The target is a NifU N-terminal domain-containing protein from Actinomycetota, and the sequence used here may represent a single domain of it. Its binding site spans several strands and their neighbouring loops, combining hydrophobic side chains with polar and charged ones.

Target sequence: MDKLSIRIEETPNPNAHRYVLNRQVQEEAKGRFFAADDQPDEPLVLALVQVDGVTNVLLLPNSVTVNKDNERDWKAVDDATLAVIEDHFT

The starting binder is a helical minibinder of 94 residues: DEDEELSESIRADLLNLIFMLKYRIKQVAPEEEDEESEIVFENFFDGEKVSFSKIAKTIRKNIRILEEKDPNSGIETTNLERMLEAIVKAVKEQ

In silico complex, binder last:
Amino acid sequence: MDKLSIRIEETPNPNAHRYVLNRQVQEEAKGRFFAADDQPDEPLVLALVQVDGVTNVLLLPNSVTVNKDNERDWKAVDDATLAVIEDHFT
Amino acid sequence: DEDEELSESIRADLLNLIFMLKYRIKQVAPEEEDEESEIVFENFFDGEKVSFSKIAKTIRKNIRILEEKDPNSGIETTNLERMLEAIVKAVKEQ
């Protein structure tokens, strides 16, 4: 089993980062989008939308895009998001 | 003919923009749905081949809808326009 690899990509939205994984986070090719208030019950999605400052997440089979509040710094959001993803695949 | 194969990153950027836009419009005008836009977006979500020109045009239409329905959205809609134009540039360059 290869080690978990996560690459953080900037997007055209300065308040959105894409986390590209060498793991599948969902089977559906169709994008799934969750706002913080949607109360999702999947453990990964729930943990992501509960990260402080996160407003919305988009899931694709091998990536997660996280949208943050304009006021939050990416360092804190990235660190927390990485921890959530790493815990999920441990 | 402006149908182009979209890279995975460009498709992801479009999806994120579209979903954010749809959520914002639902917040400010929950009883108004543009049926034409819904068909275009749902086909794109399902992986159907939809021309990039049609997607971009539909996104611009919905940015204007948000601007009309929320008078405080000027900064937000300006940023959405900039994001779309960045994606348009990326498609032309791929």

All structures and binding effects described here come from computation and, however reasonable they seem, are not measurements. Each design mutates one binder residue in the template, meaning the best design so far, and is compared with it.

## Design 1: Met83Tyr

Met83, in binder helix 4, lies against target Asn13. Replacing it with tyrosine is predicted to stabilize the complex, and this design becomes the template. Tyr83 contacts both Pro12 and Asn13 of the target, while binder Ile87 loses contact with that proline. Aromatic rings pack well against proline, which may explain the gain.

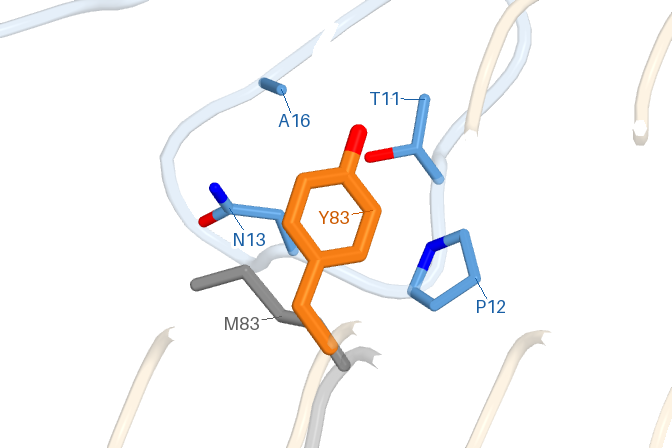
Met83Tyr near target Pro12 and Asn13, with the old side chain in gray, the new one in orange and target residues in blue. Dashes in these pictures mark polar contacts in a single prediction; the text goes by what most predictions agree on, which may be fewer bonds.

## Design 2: Ser9Phe

Ser9, in binder helix 1, only grazes target Arg18. With phenylalanine here, predicted affinity is lower. The ring reaches target Glu9 and Arg18, but covering charged groups with a hydrophobic side chain may cost more in lost hydration than it returns in packing.

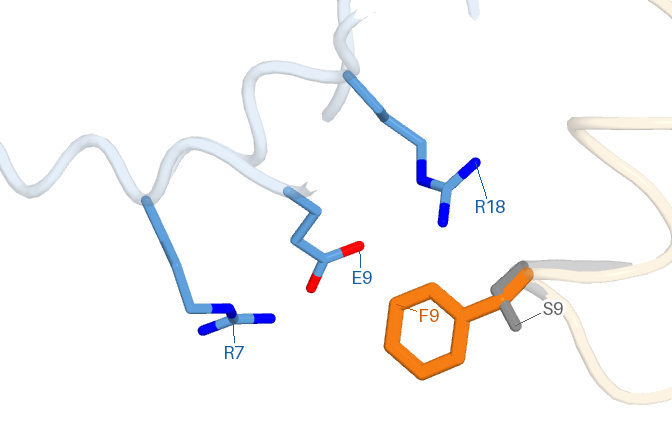
Ser9Phe beside target Arg7, Glu9 and Arg18.

## Design 3: Tyr83Lys

Lysine replaces the tyrosine that covers target Pro12 and Asn13. The result is a much poorer predicted binder, and Tyr83 stays. Lys83 touches only Asn13; binder Ile87 regains target Pro12, and binder Asp46 loses its salt bridge to target Lys30. Methionine also missed the proline, so the larger penalty probably reflects placing a charge against this uncharged loop.

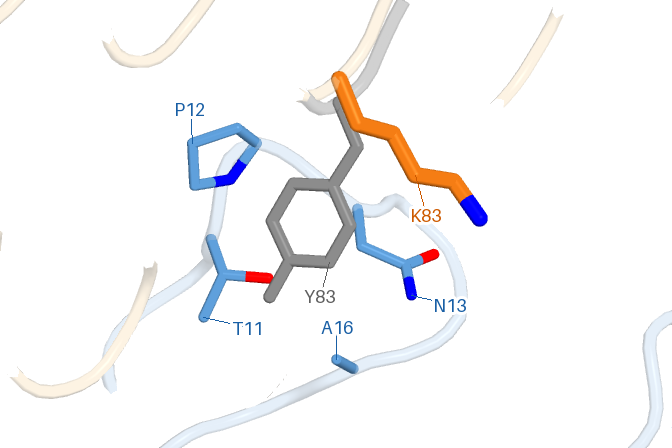
Tyr83Lys beside target Pro12 and Asn13.

## Design 4: Leu15Val

Leu15, in helix 1, rests on target Leu60. Shortening it to valine is predicted to be tolerated, without displacing the template. Val15 contacts target Leu58 instead, apparently exchanging one hydrophobic contact for a comparable one.

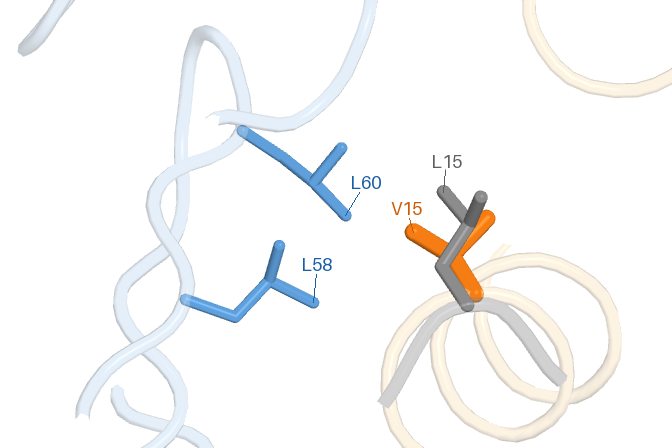
Leu15Val with target Leu58 and Leu60.

## Design 5: Tyr23Phe

Tyr23, in helix 1, contacts target Phe33 and Ala35 and hydrogen bonds to target Asp37. Removing its hydroxyl leaves predicted affinity about the same, and tyrosine is retained. Phe23 keeps the ring contacts, while the hydrogen bond and binder Asp46's salt bridge disappear. Neither polar interaction seems essential.

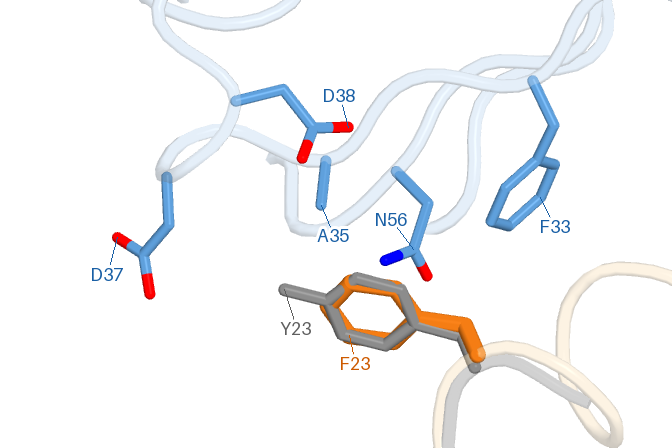
Tyr23Phe near target Phe33, Ala35 and Asp37.

## Design 6: Phe45Ser

Phe45, in helix 2, leans on target Lys30. Serine here is predicted to be neutral and is not adopted. It hydrogen bonds to the backbone of target Gly31, perhaps offsetting the lost packing.

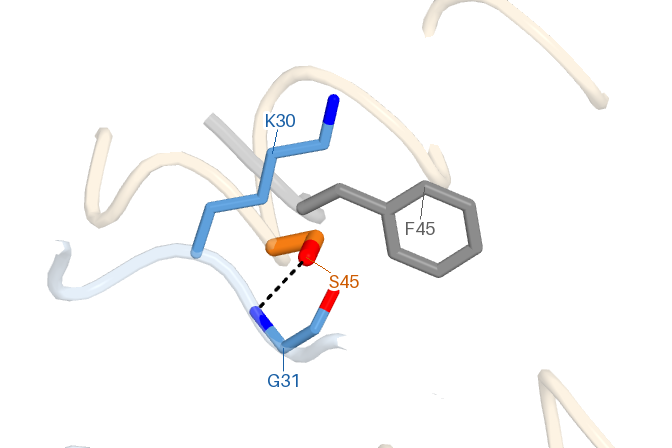
Phe45Ser with target Lys30 and Gly31.

## Design 7: Phe45Thr

Threonine next replaces the same ring beside target Lys30. Predicted affinity hardly moves, so the template stands. Thr45 maintains contact with the lysine, although binder Ala12 loses target Arg18. A small side chain appears sufficient here.

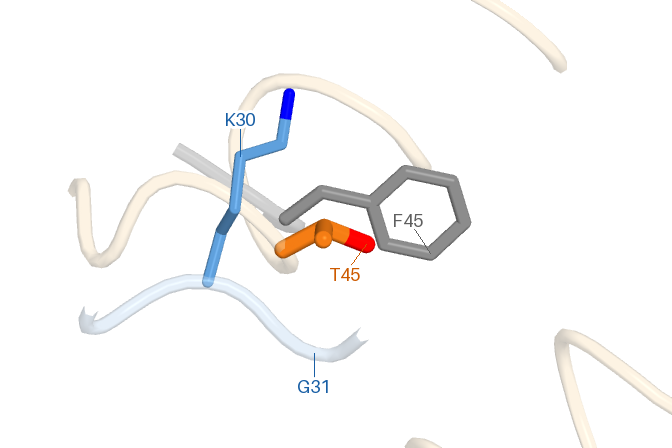
Phe45Thr with target Lys30 and Gly31.

## Design 8: Phe45Tyr

This mutation adds a hydroxyl to the ring that meets target Lys30. It is predicted to be tolerated, and the template keeps Phe45. Tyr45 also lies against the lysine. The similar outcomes of serine, threonine and tyrosine suggest that this loop asks little of the side chain.

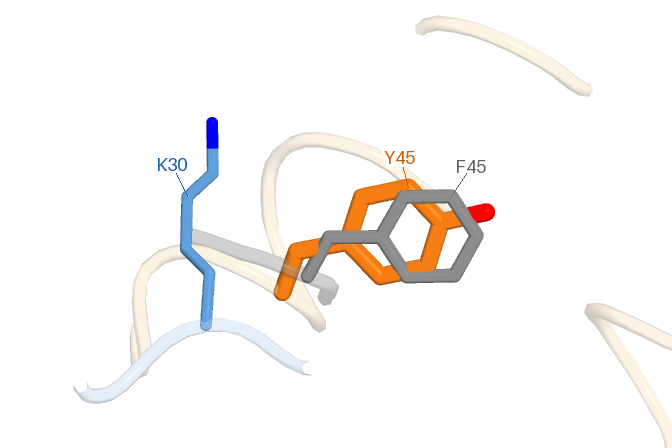
Phe45Tyr beside target Lys30.

## Design 9: Ala86Trp

Ala86, in helix 4, sits against target Pro12. Tryptophan at this position is predicted to destabilize the complex and is discarded. Trp86 touches the same proline and gains no other partner. The contacts do not explain the penalty, though the indole may be too bulky for a space that alanine already fills.

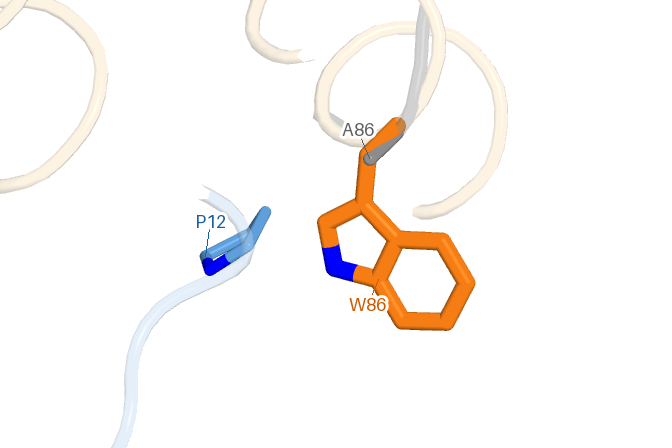
Ala86Trp against target Pro12.

## Design 10: Met20Trp

Met20, in helix 1, contacts target Phe33 and Asn67. Tryptophan gives a comparable predicted binder, leaving the template unchanged. Trp20 keeps Phe33 and trades Asn67 for target Asn56, so there seems to be room for bulk but little reward for it.

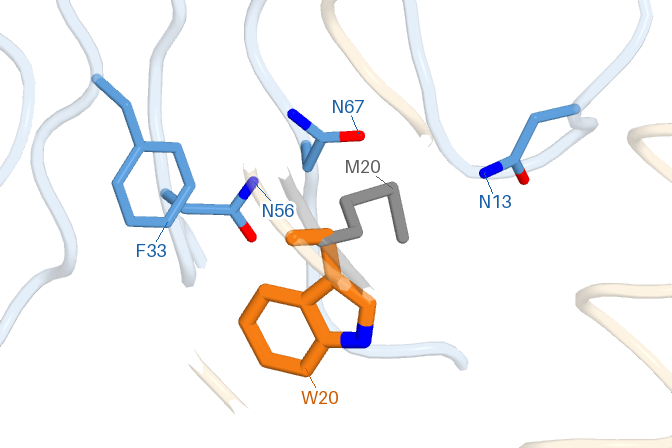
Met20Trp among target Phe33, Asn56 and Asn67.

## Design 11: Ser9Trp

Tryptophan replaces the serine at the fringe of target Arg18. The mutation is predicted to be damaging, and Ser9 remains. Trp9 contacts target Arg18 and Val20, but binder Ala12 loses its contact with the arginine. As with phenylalanine, a large ring may disturb the surroundings of this charged residue.

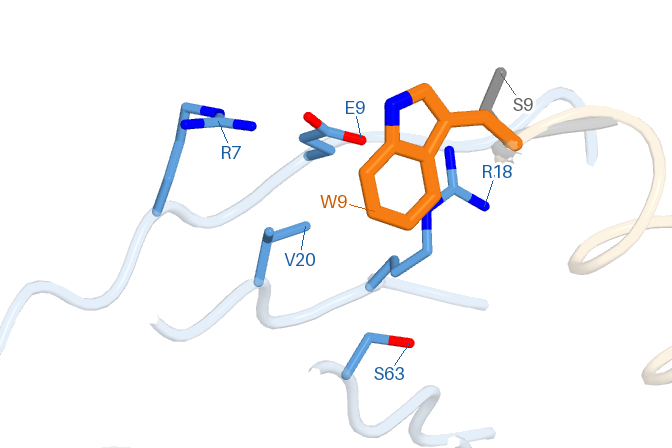
Ser9Trp near target Glu9, Arg18 and Val20.

## Design 12: Met20Ser

The methionine lying on target Phe33 and Asn67 is shortened to serine. Predicted affinity is essentially unchanged, and Met20 is kept. Ser20 only brushes those residues, which suggests that packing from this position contributes little.

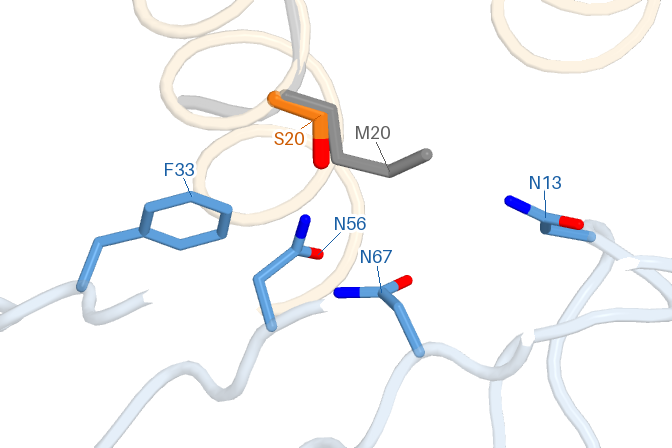
Met20Ser near target Phe33 and Asn67.

## Design 13: Asp46Asn

Asp46, in helix 2, forms a salt bridge with target Lys30. Its uncharged counterpart, asparagine, is predicted to be tolerated but is not carried forward. Asn46 scarcely reaches the lysine. The ion pair may be worth little because water competes for both charges.

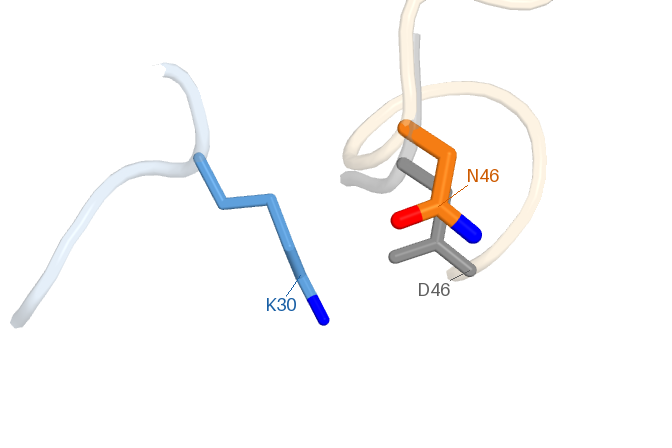
Asp46Asn beside target Lys30.

## Design 14: Leu6Ile

Leu6 lies in a binder loop and makes no persistent contact with the target. Isoleucine is predicted to be neutral, so leucine stays. Ile6 likewise remains off the interface, which probably accounts for the result.

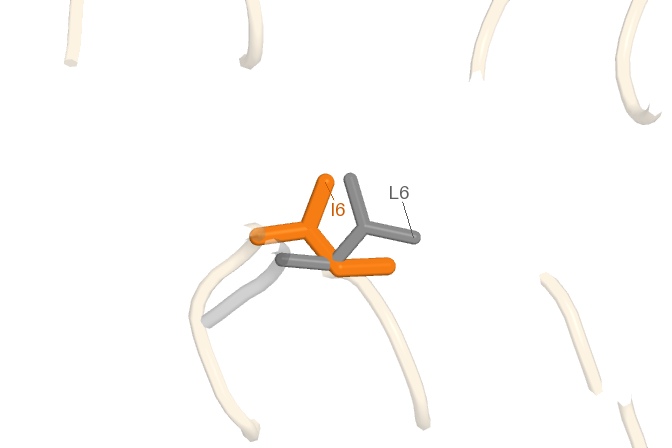
Leu6Ile, with no target residue close enough to draw.

## Design 15: Phe19Gly

Phe19, in helix 1, contacts target Gly31, Phe33 and Leu58. Removing its side chain is predicted to be advantageous, and the glycine design becomes the template. Gly19 only skims Phe33, but other binder residues gain contacts: Leu15 with target Leu58, Tyr23 with target Asp37, and Phe45 with target Gly31 through a hydrogen bond between backbones. Binder Asp46 loses its salt bridge. Glycine usually weakens helices, so the gain may arise because the ring was keeping its neighbours from settling onto the target.

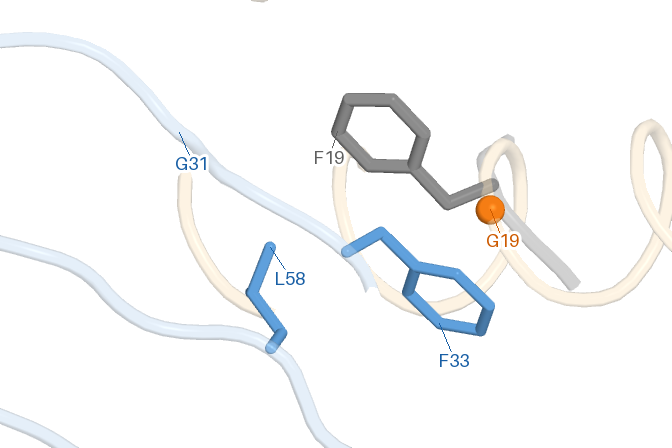
Phe19Gly with target Gly31, Phe33 and Leu58.

## Design 16: Met20Leu

In the new template, Met20 still touches target Phe33 and Asn67. Leucine yields a similar predicted binder and is not retained. It keeps both contacts and adds target Asn56, consistent with a position that is largely indifferent to packing.

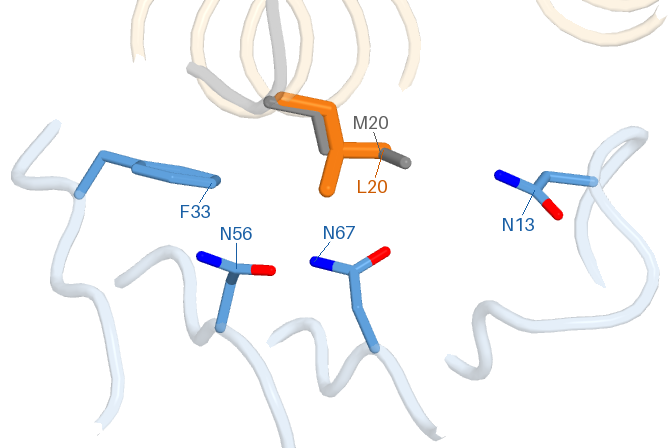
Met20Leu among target Phe33, Asn56 and Asn67.

## Design 17: Glu38Gln

Glu38, in helix 2, has no lasting contact with the target. With glutamine, predicted affinity is about the same, and the template is unaltered. Gln38 also finds no partner, so the charge here seems unimportant.

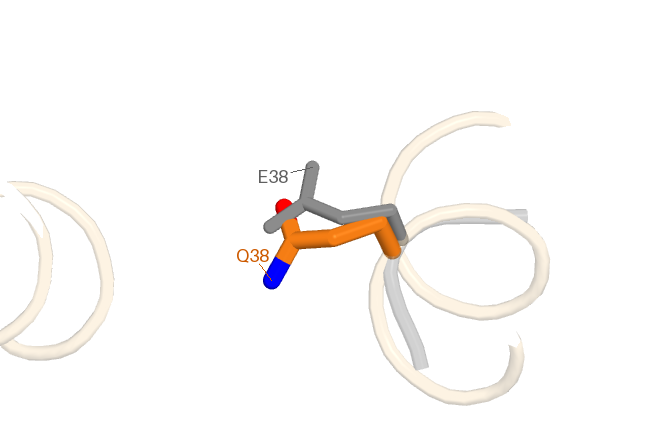
Glu38Gln, with no target residue near enough to show.

## The final design and the site's preferences

The best design is Design 15, which carries Met83Tyr and Phe19Gly. It is a better predicted binder than the starting sequence, and its interface is modelled with confidence.

Final sequence: DEDEELSESIRADLLNLIGMLKYRIKQVAPEEEDEESEIVFENFFDGEKVSFSKIAKTIRKNIRILEEKDPNSGIETTNLERYLEAIVKAVKEQ

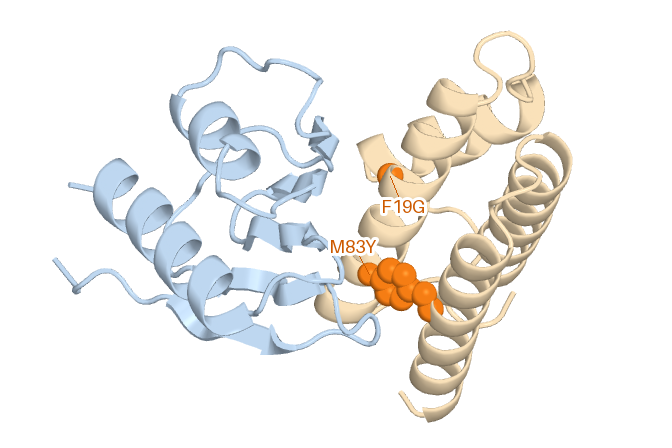
The final complex, with the target in pale blue, the binder in pale orange and the mutated positions 19 and 83 as orange spheres.

Helix 1 supplies much of the modelled interface. Binder Ala12 and Asp13 meet target Arg18, the aspartate through a salt bridge, and binder Asn16 lies on target Thr65 and hydrogen bonds to Asn67. These positions were never varied, so their importance is inferred from structure alone.

The predictions favor tyrosine at binder position 83, over target Pro12 and Asn13, with a small alanine nearby at 86. They favor glycine over phenylalanine at 19, apparently letting binder residues 15 and 45 approach target Leu58 and Gly31. Either leucine or valine serves at 15 and either tyrosine or phenylalanine at 23, while 20 and 45 accept small and large side chains alike; most of these alternatives were tried only with Phe19 present. The salt bridge to target Lys30 appears dispensable. The predictions argue against large aromatic residues at binder position 9, tryptophan at 86 and, most strongly, lysine at 83.